# A Nanobody at the Helix and Strand Surface of TorD

The residue that gives this site its character is a histidine, set on a helix beside an exposed strand of the molecular chaperone TorD from Sutterella sp. AM11-39. The structures and binding effects below are computed predictions, not laboratory measurements.

Target, TorD: MKQAYMDVVMKDRDAWNFHERAAKGADMIADWLADGAGEDKEETAAADFARAFLGAGVVNQVAAYPFESVYTSPTRLVMQDAYEAVRQLYHKYGFVKSEDCDLHEDHIALEIQFLAHLSGRAAKLFEEGKEAEACDVLRLQKTFIETHIENWVSRFCDDIRACPVSPFYKGWSYILEGFVFTLKGAIEDMLQECPS
Starting binder, a nanobody: QVQLQESGGGLVQAGGSLRLSCAASGRDISNMEMGWYRQAPGKERELVATIIGNTFGFYADSVRGRFTIARDNAKNTVYLQMNSLNPEDTAVYYCNARDLLFGPGRGDDYWGQGTQVTVSS

This is the structural model for those sequences.
Amino acid sequence: MKQAYMDVVMKDRDAWNFHERAAKGADMIADWLADGAGEDKEETAAADFARAFLGAGVVNQVAAYPFESVYTSPTRLVMQDAYEAVRQLYHKYGFVKSEDCDLHEDHIALEIQFLAHLSGRAAKLFEEGKEAEACDVLRLQKTFIETHIENWVSRFCDDIRACPVSPFYKGWSYILEGFVFTLKGAIEDMLQECPS
Amino acid sequence: QVQLQESGGGLVQAGGSLRLSCAASGRDISNMEMGWYRQAPGKERELVATIIGNTFGFYADSVRGRFTIARDNAKNTVYLQMNSLNPEDTAVYYCNARDLLFGPGRGDDYWGQGTQVTVSS
Repeated sequence: MKQAYMDVVMKDRDAWNFHERAAKGADMIADWLADGAGEDKEETAAADFARAFLGAGVVNQVAAYPFESVYTSPTRLVMQDAYEAVRQLYHKYGFVKSEDCDLHEDHIALEIQFLAHLSGRAAKLFEEGKEAEACDVLRLQKTFIETHIENWVSRFCDDIRACPVSPFYKGWSYILEGFVFTLKGAIEDMLQECPS
Repeated sequence: QVQLQESGGGLVQAGGSLRLSCAASGRDISNMEMGWYRQAPGKERELVATIIGNTFGFYADSVRGRFTIARDNAKNTVYLQMNSLNPEDTAVYYCNARDLLFGPGRGDDYWGQGTQVTVSS
């Protein structure tokens, strides 16, 4: 599992050329993985994850806590207004976190999974000929990006890149920025063909 | 290609529970959107639940709070735990796999043969 995780970019390098930032990030990851200095890349990536995203072992250093509420609340604490807003939004649209998931609802992983769910749902509605409903899902998806992703993702990615870690997660920070920009553009293009 | 085989359907009394399984072969489902759909006689196939990753699911309003979708990537299998069943849940239940979509578009669907669930009053 860890080896498959480490290899995901290398398996289909060209898939990451959809945006110049994503390509930059994929190159950083590929270059780091190819550096055969005898380093255990999996062990380094695990330590980097804890240092960058959990704040482990780092005193008075930058950490990139992966929660919207950390970046959008005056106190920079988890489980603040953004957490409640996305939790209520998930509930409204039928999305439920499993009982054994320890991630708070405003964690970047869950917010990205929500976008993926919305993409799949819109595609299914279009296939079923339910164009108006599909377009409403795209509008929800665009609104979610604008109000719950773009409000903090650049600062989060800047913090990742400022962390004293190897290039692995720094490369992923560029991929994340490229993905968000590309996804929003694709949604906007599709919405031009939707009824008002 | 992925092949999907459902099991665990049957006859159950109202208020009872069933657990459906969907075993996948031919491809690793860990990076796919997995789902359960159902079709009652004379009705269109409708979405019941989908899951991306191991932790975050979508549920139709009619089943939310009663049904739980889960996956076990090590067994290449997806489950639907169905609690508090009522006769309106009677249908053929289909497993679905779809490539993840991160933007608008169309992915290929893969479907199982279905398993009958019958809820008697």

That histidine is His117 of the target. Numbering runs sequentially along each chain. In the starting model, the binder's CDR2 lies along target strand residues Phe95 to Ser98 and reaches the helices carrying Tyr90, Leu110, Phe114 and His117. CDR3 covers a second patch, where Lys124 and Glu127 place opposite charges close together. The starting binder is the first template; each trial changes the current one.

Trial 1. The swaps are T55N in CDR2 and R98K in CDR3. Thr55 shares a backbone hydrogen bond with target Ser98 and packs against Cys101; Arg98 lies on Lys124 and forms a salt bridge with Glu127. Compared with the template, the pair is predicted to reduce affinity for TorD by a large margin. The model finds no dependable placement for either new residue. Lysine keeps arginine's positive charge, so charge alone does not explain the loss, and the two swaps cannot be separated. The template stands.

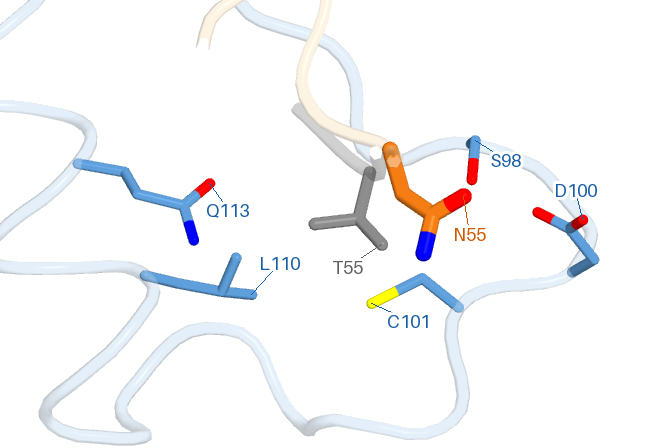
T55N, with the old side chain in gray and the new one in orange, laid onto the earlier pose beside target residues Ser98, Asp100, Cys101, Leu110 and Gln113 in blue. Here and below, any dashes link polar atoms that lie close in one sampled model; a bond that most other predictions lack is treated as absent in the text.

Trial 2. The swap is F56T, in CDR2. Phe56 packs against target residues Tyr90, Phe95, Val96, Leu110, Gln113, Phe114 and His117, and its backbone hydrogen-bonds to His117. Predicted consequence of F56T: greatly weakened binding. No reliable contacts can be read for Thr56. Threonine is smaller and more polar, so it probably cannot cover this largely hydrophobic surface. The template is unchanged.

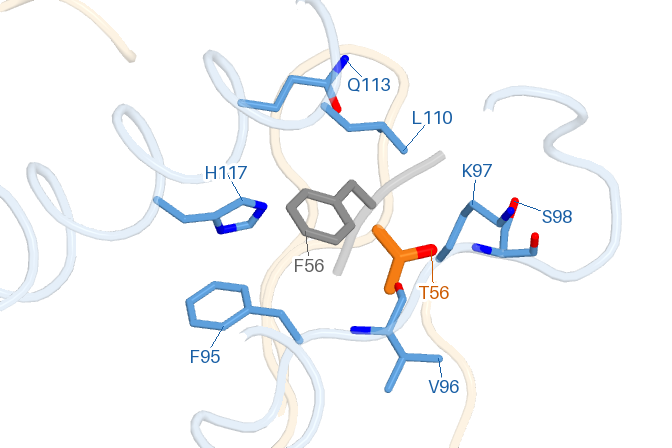
F56T laid onto the earlier pose, with target residues Phe95, Val96, Lys97, Ser98, Leu110, Gln113 and His117.

Trial 3. The swap is F58W, in CDR2. Phe58 packs on target Gly94 and Phe95. Applied to this binder, F58W yields a tighter binder of TorD, by prediction. Trp58 keeps both contacts, adds packing on Arg121, and hydrogen-bonds through its side chain to the backbone of Tyr93. Elsewhere, binder Glu33 gains a salt bridge with Lys124, while Pro104 gives up Leu138 and Ile187. Tryptophan's larger aromatic surface and its polar ring nitrogen likely help. Trp58 joins the template.

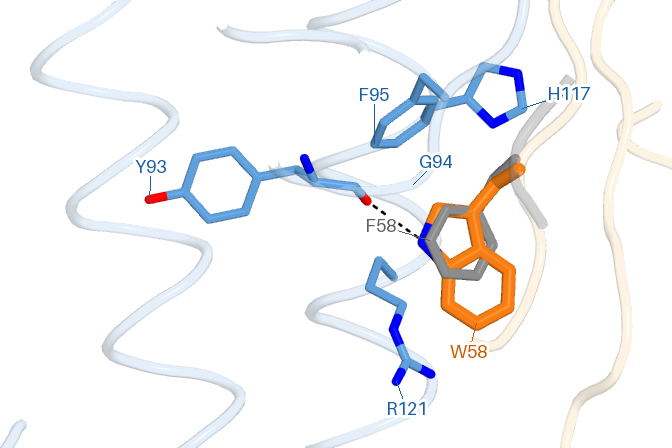
F58W, with target residues Tyr93, Gly94, Phe95, His117 and Arg121.

Trial 4. The swap is G57W, in CDR2. Gly57 has no side chain and meets the target through a backbone hydrogen bond with Val96. The G57W substitution reduces predicted affinity for TorD. Trp57 keeps that bond and packs on Ser98, but the whole pose shifts: Glu33 trades its salt bridge with Lys124 for contact with His117, Thr50 loses its hydrogen bond to His117, and Ile52 leaves Ala116. The bulk of tryptophan probably disturbs the fit of the loop. The template keeps Gly57.

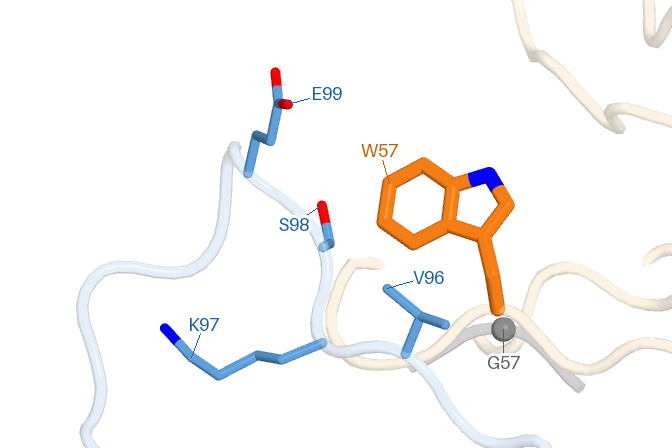
G57W, with target residues Val96, Lys97, Ser98 and Glu99.

Trial 5. The swaps are T55H and W58S, both in CDR2. Thr55 holds Ser98 through backbone hydrogen bonds, packs on Cys101 and hydrogen-bonds with Gln113; Trp58 touches Gly94, Phe95 and Arg121 and bonds to the backbone of Tyr93. Here is the modelled call for T55H with W58S: binding is far down. Neither new residue settles into a trustworthy position. Serine lacks tryptophan's aromatic surface, a likely part of the loss, though the share due to His55 is unknown. The template is retained.

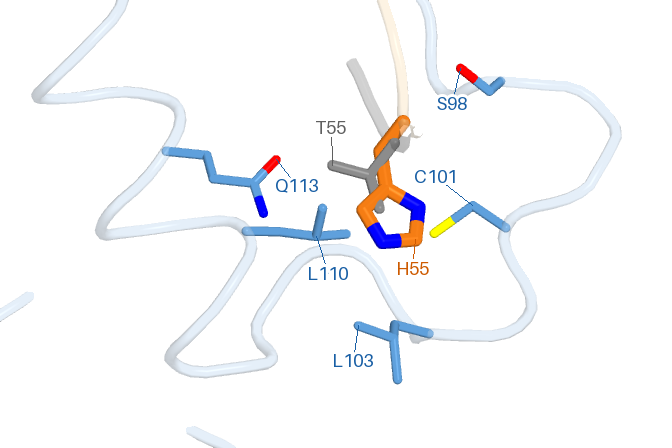
T55H laid onto the earlier pose, with target residues Ser98, Cys101, Leu103, Leu110 and Gln113.

Trial 6. The swap is R98L, in CDR3. Arg98 packs on Lys124 and forms a salt bridge with Glu127. Under R98L, the predicted affinity of this binder moves downward. Leu98 packs on Gly120 instead, Pro104 picks up Leu183, and Arg64 loses its packing on Gly94. Leucine has no polar group to offer these charged neighbors, which probably costs binding. Arg98 remains in the template.

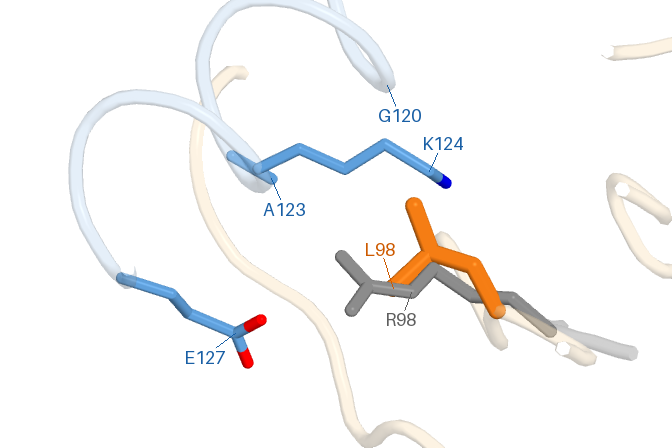
R98L, with target residues Gly120, Ala123, Lys124 and Glu127.

Trial 7. The swaps are G53S and T55L, both in CDR2. Gly53 makes no lasting contact with the target; Thr55 has the Ser98, Cys101 and Gln113 contacts described in trial 5. Compared with the template, the pair is predicted to enhance affinity for TorD. Ser53 hydrogen-bonds with Gln113, and Leu55 keeps its backbone pairing with Ser98 while packing on Cys101, Leu110 and Gln113. Backbone hydrogen bonds from Ile52 and Phe56 to His117 disappear. Leucine's added hydrophobic surface may outweigh that loss, but the credit cannot be divided. Both swaps enter the template.

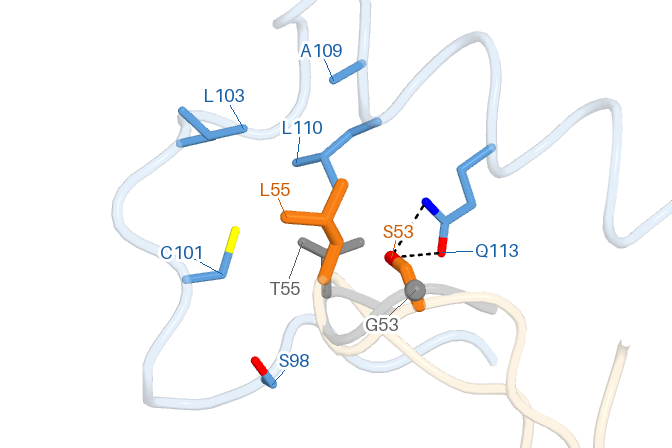
T55L and G53S, with target residues Ser98, Cys101, Leu103, Ala109, Leu110 and Gln113.

Trial 8. The swap is F56P, in CDR2. Phe56 now packs on Tyr90, Phe95, Val96, Lys97, Leu110, Gln113 and Phe114. Predicted consequence of F56P: severely weakened binding. The model gives Pro56 no clear place at the interface. Proline is hydrophobic but smaller than phenylalanine, and its rigid backbone may not suit the loop. The template does not change.

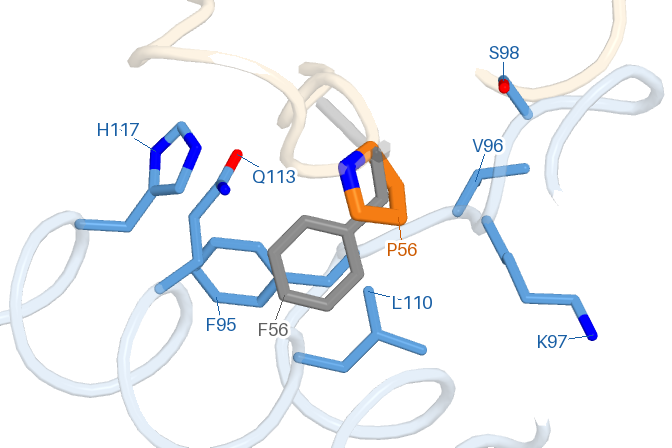
F56P laid onto the earlier pose, with target residues Phe95, Val96, Lys97, Ser98, Leu110, Gln113 and His117.

Trial 9. The swaps are L55I in CDR2 and G107V in CDR3. Leu55 pairs with Ser98 through its backbone and packs on Cys101, Leu110 and Gln113; Gly107 has no lasting contact. Applied to this binder, the pair yields a predicted equivalent of the template. Ile55 repeats every contact of Leu55, and Val107 only grazes Glu127. Isoleucine and leucine are alike in size and hydrophobicity, which fits the result. Neither swap is carried forward.

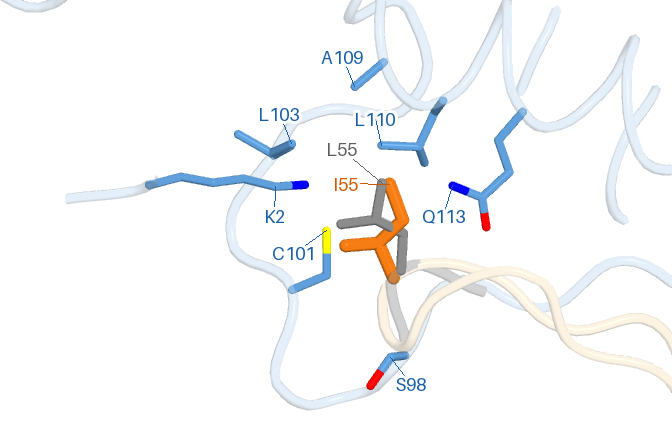
L55I, with target residues Lys2, Ser98, Cys101, Leu103, Ala109, Leu110 and Gln113.

Trial 10. The swap is E33K, in CDR1. Glu33 makes only light contact with target His117 and Gly120. The E33K substitution sharply reduces predicted affinity for TorD. Lys33 has no position the model can support. The likely problem is charge: target Lys124, which paired with Glu33 in trial 3, would repel another lysine. Glu33 stays.

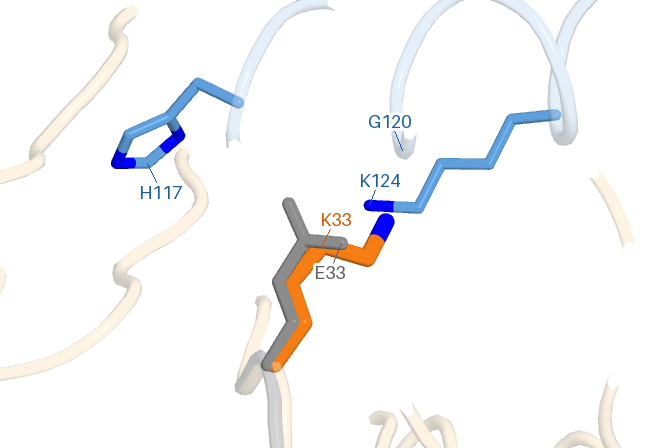
E33K laid onto the earlier pose, with target residues His117, Gly120 and Lys124.

Trial 11. The swaps are F56L in CDR2 and D108E in CDR3. Phe56 has the broad packing listed in trial 8; Asp108 makes no lasting contact. Here is the modelled call for F56L with D108E: binding is up. Leu56 packs on Tyr90, Leu110 and Phe114, giving up Phe95, Val96 and Lys97, while its backbone hydrogen-bonds to Gln113 and His117. Asn54 loses a backbone bond to Ser98, and Glu108 still touches nothing steadily. The new backbone bonds may repay the lost packing, though the swaps were not tested apart. Both join the template.

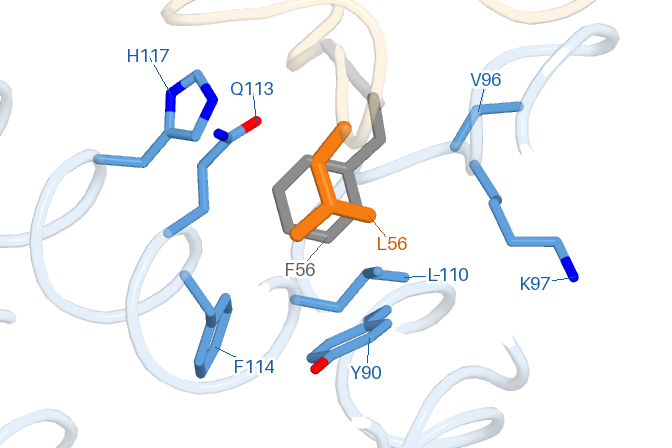
F56L, with target residues Tyr90, Val96, Lys97, Leu110, Gln113, Phe114 and His117.

Trial 12. The swaps are I51Y and Y59D, both in CDR2. Ile51 brushes Ser98 and His117; Tyr59 pairs with Gly94 through its backbone and packs on Val96. Under I51Y with Y59D, the predicted affinity moves steeply downward. Tyr51 brushes Ser98 and Asp100, and Asp59 keeps the backbone pairing but loses Val96. Ile52 also leaves Gln113 and Ala116, while gaining Phe95. A charged aspartate is probably a poor neighbor for Val96, though the effect of Tyr51 is not isolated. The template holds.

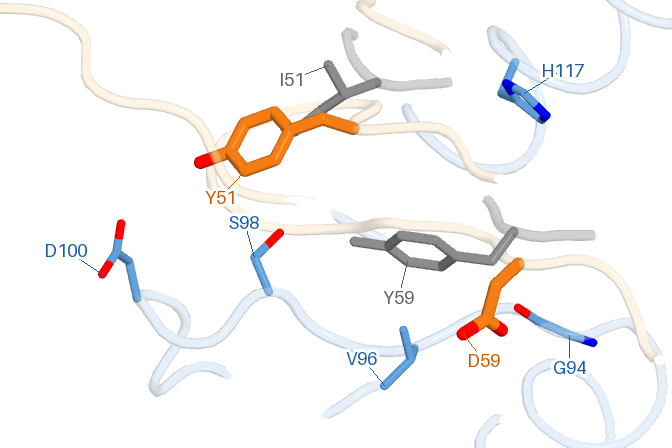
Y59D and I51Y, with target residues Gly94, Val96, Ser98, Asp100 and His117.

Trial 13. The swaps are R98Q and G103P, both in CDR3. Arg98 packs on Lys124 and pairs with Glu127; Gly103 has no lasting contact. Compared with the template, the pair is predicted to preserve affinity for TorD. Gln98 hydrogen-bonds with Lys124, Pro103 skims Thr182, Phe102 gains Phe18 and Thr182, and Pro104 gains Leu183. Glutamine's polarity and the added CDR3 packing may together offset the lost salt bridge. The template is left as it was.

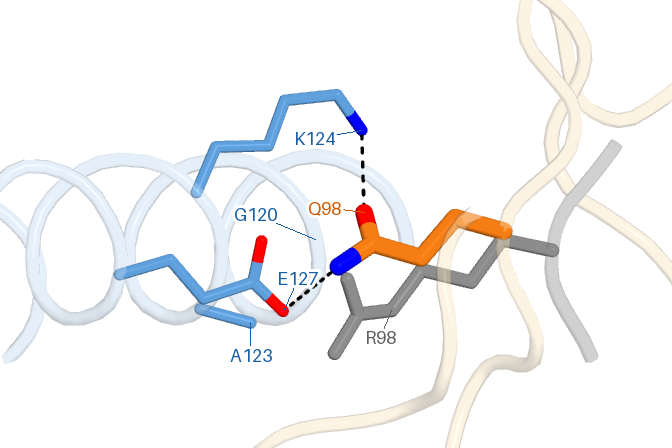
R98Q, with target residues Gly120, Ala123, Lys124 and Glu127.

Trial 14. The swaps are T50F in CDR2 and G107R in CDR3. Thr50 hydrogen-bonds with His117; Gly107 touches nothing steadily. Predicted consequence of T50F with G107R: much weaker binding. Phe50 packs on His117, Arg121 and Lys124, while Arg107 finds no partner. Ile52 loses Gln113, and Leu56 loses its backbone bond to Gln113. Phenylalanine's side chain cannot replace threonine's hydrogen bond, but the contacts only partly explain so large a drop. Thr50 and Gly107 remain.

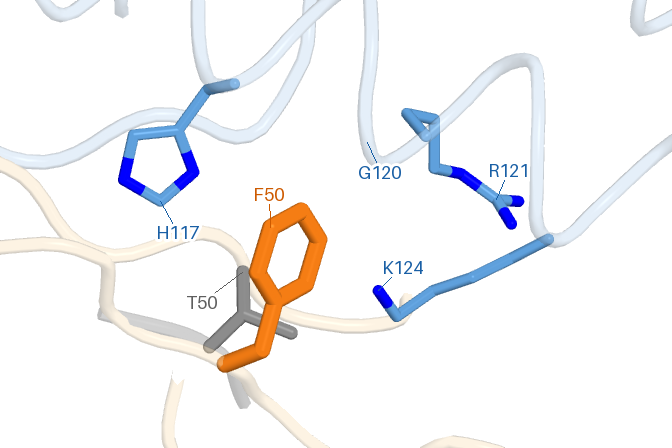
T50F, with target residues His117, Gly120, Arg121 and Lys124.

Trial 15. The swaps are L55Y and L56W, both in CDR2. Leu55 bonds to Ser98 through its backbone and packs on Cys101, Ala109, Leu110 and Gln113; Leu56 has the contacts gained in trial 11. Applied to this binder, the pair yields a far looser binder, by prediction. Tyr55 keeps its backbone pairing and Cys101 but loses the other three residues. Trp56 spreads over Tyr90, Phe95, Val96, Lys97, Leu110 and Gln113, without the backbone bonds to Gln113 and His117. Two bulky aromatics side by side probably fit less well than two leucines. The template is kept.

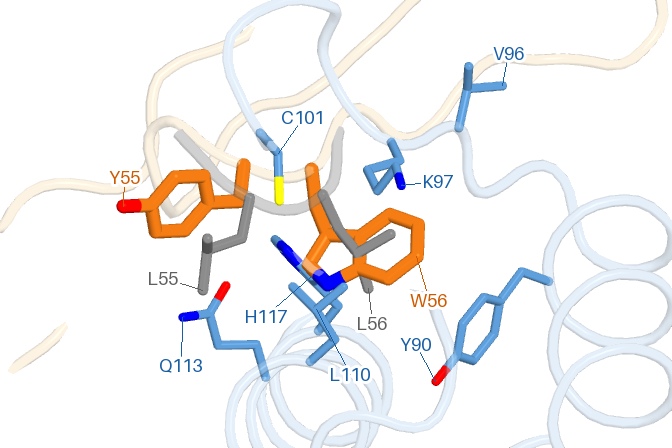
L56W and L55Y, with target residues Tyr90, Val96, Lys97, Cys101, Leu110, Gln113 and His117.

Trial 16. The swaps are L55Q and Y59W, both in CDR2. Leu55 has the contacts given in trial 15, and Tyr59 those in trial 12. The L55Q and Y59W substitutions together cut predicted affinity for TorD heavily. Neither residue can be placed with any assurance. Polar glutamine is likely a poor match for Ala109 and Leu110; what Trp59 contributes is unclear. The template stays put.

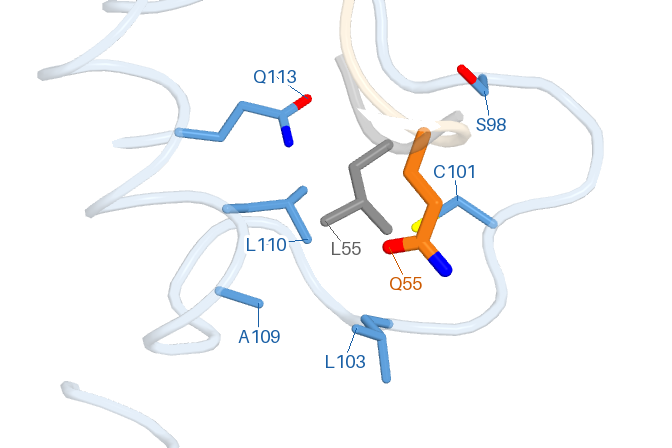
L55Q laid onto the earlier pose, with target residues Ser98, Cys101, Leu103, Ala109, Leu110 and Gln113.

Trial 17. The swaps are L55G and L56F, both in CDR2. Leu55 packs on Cys101, Ala109, Leu110 and Gln113; Leu56 covers Tyr90, Leu110 and Phe114 and bonds through its backbone to Gln113 and His117. Here is the modelled call for L55G with L56F: binding is far down. The model offers no dependable contacts for either. Glycine removes Leu55's hydrophobic side chain entirely, a likely cost, though the pair was not split. Neither swap is adopted.

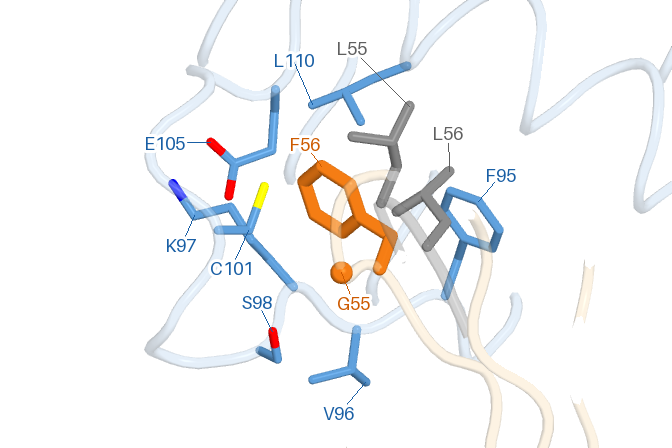
L56F and L55G, with target residues Phe95, Val96, Lys97, Ser98, Cys101, Glu105 and Leu110.

The overall best is therefore the template set in trial 11, carrying G53S, T55L, F56L, F58W and D108E. It is predicted to bind far more strongly than the starting binder.

Final binder: QVQLQESGGGLVQAGGSLRLSCAASGRDISNMEMGWYRQAPGKERELVATIISNLLGWYADSVRGRFTIARDNAKNTVYLQMNSLNPEDTAVYYCNARDLLFGPGRGEDYWGQGTQVTVSS

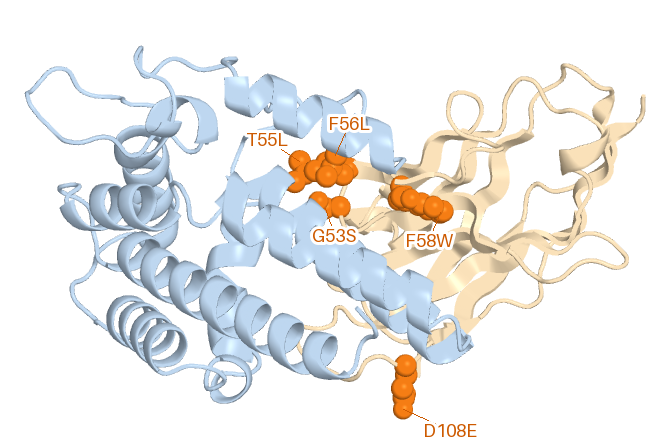
The whole final complex, with the target in pale blue, the binder in pale orange, and the side chains that differ from the start as orange spheres.

What this target wants from a binder, as the predictions favor it, is a CDR2 that pairs with the strand and turns hydrophobic side chains toward the helix. Position 55 favors leucine, with isoleucine apparently equivalent; asparagine, histidine, glutamine, tyrosine and glycine all appeared in losing pairs. Position 56 favors leucine or phenylalanine; threonine and proline, each tested alone, cost a great deal. Position 58 favors tryptophan, the clearest single gain. Position 57 is best left as glycine, since bulk there shifts the pose. Serine at 53, threonine at 50 and tyrosine at 59 look worth keeping, though each was tested only alongside another swap.

Around Lys124 and Glu127, charge and polarity matter. Position 33 should stay acidic and avoid lysine. Position 98 suits arginine, and perhaps glutamine, but not leucine; lysine there remains unresolved. Glu108 has no visible role, so its value is open.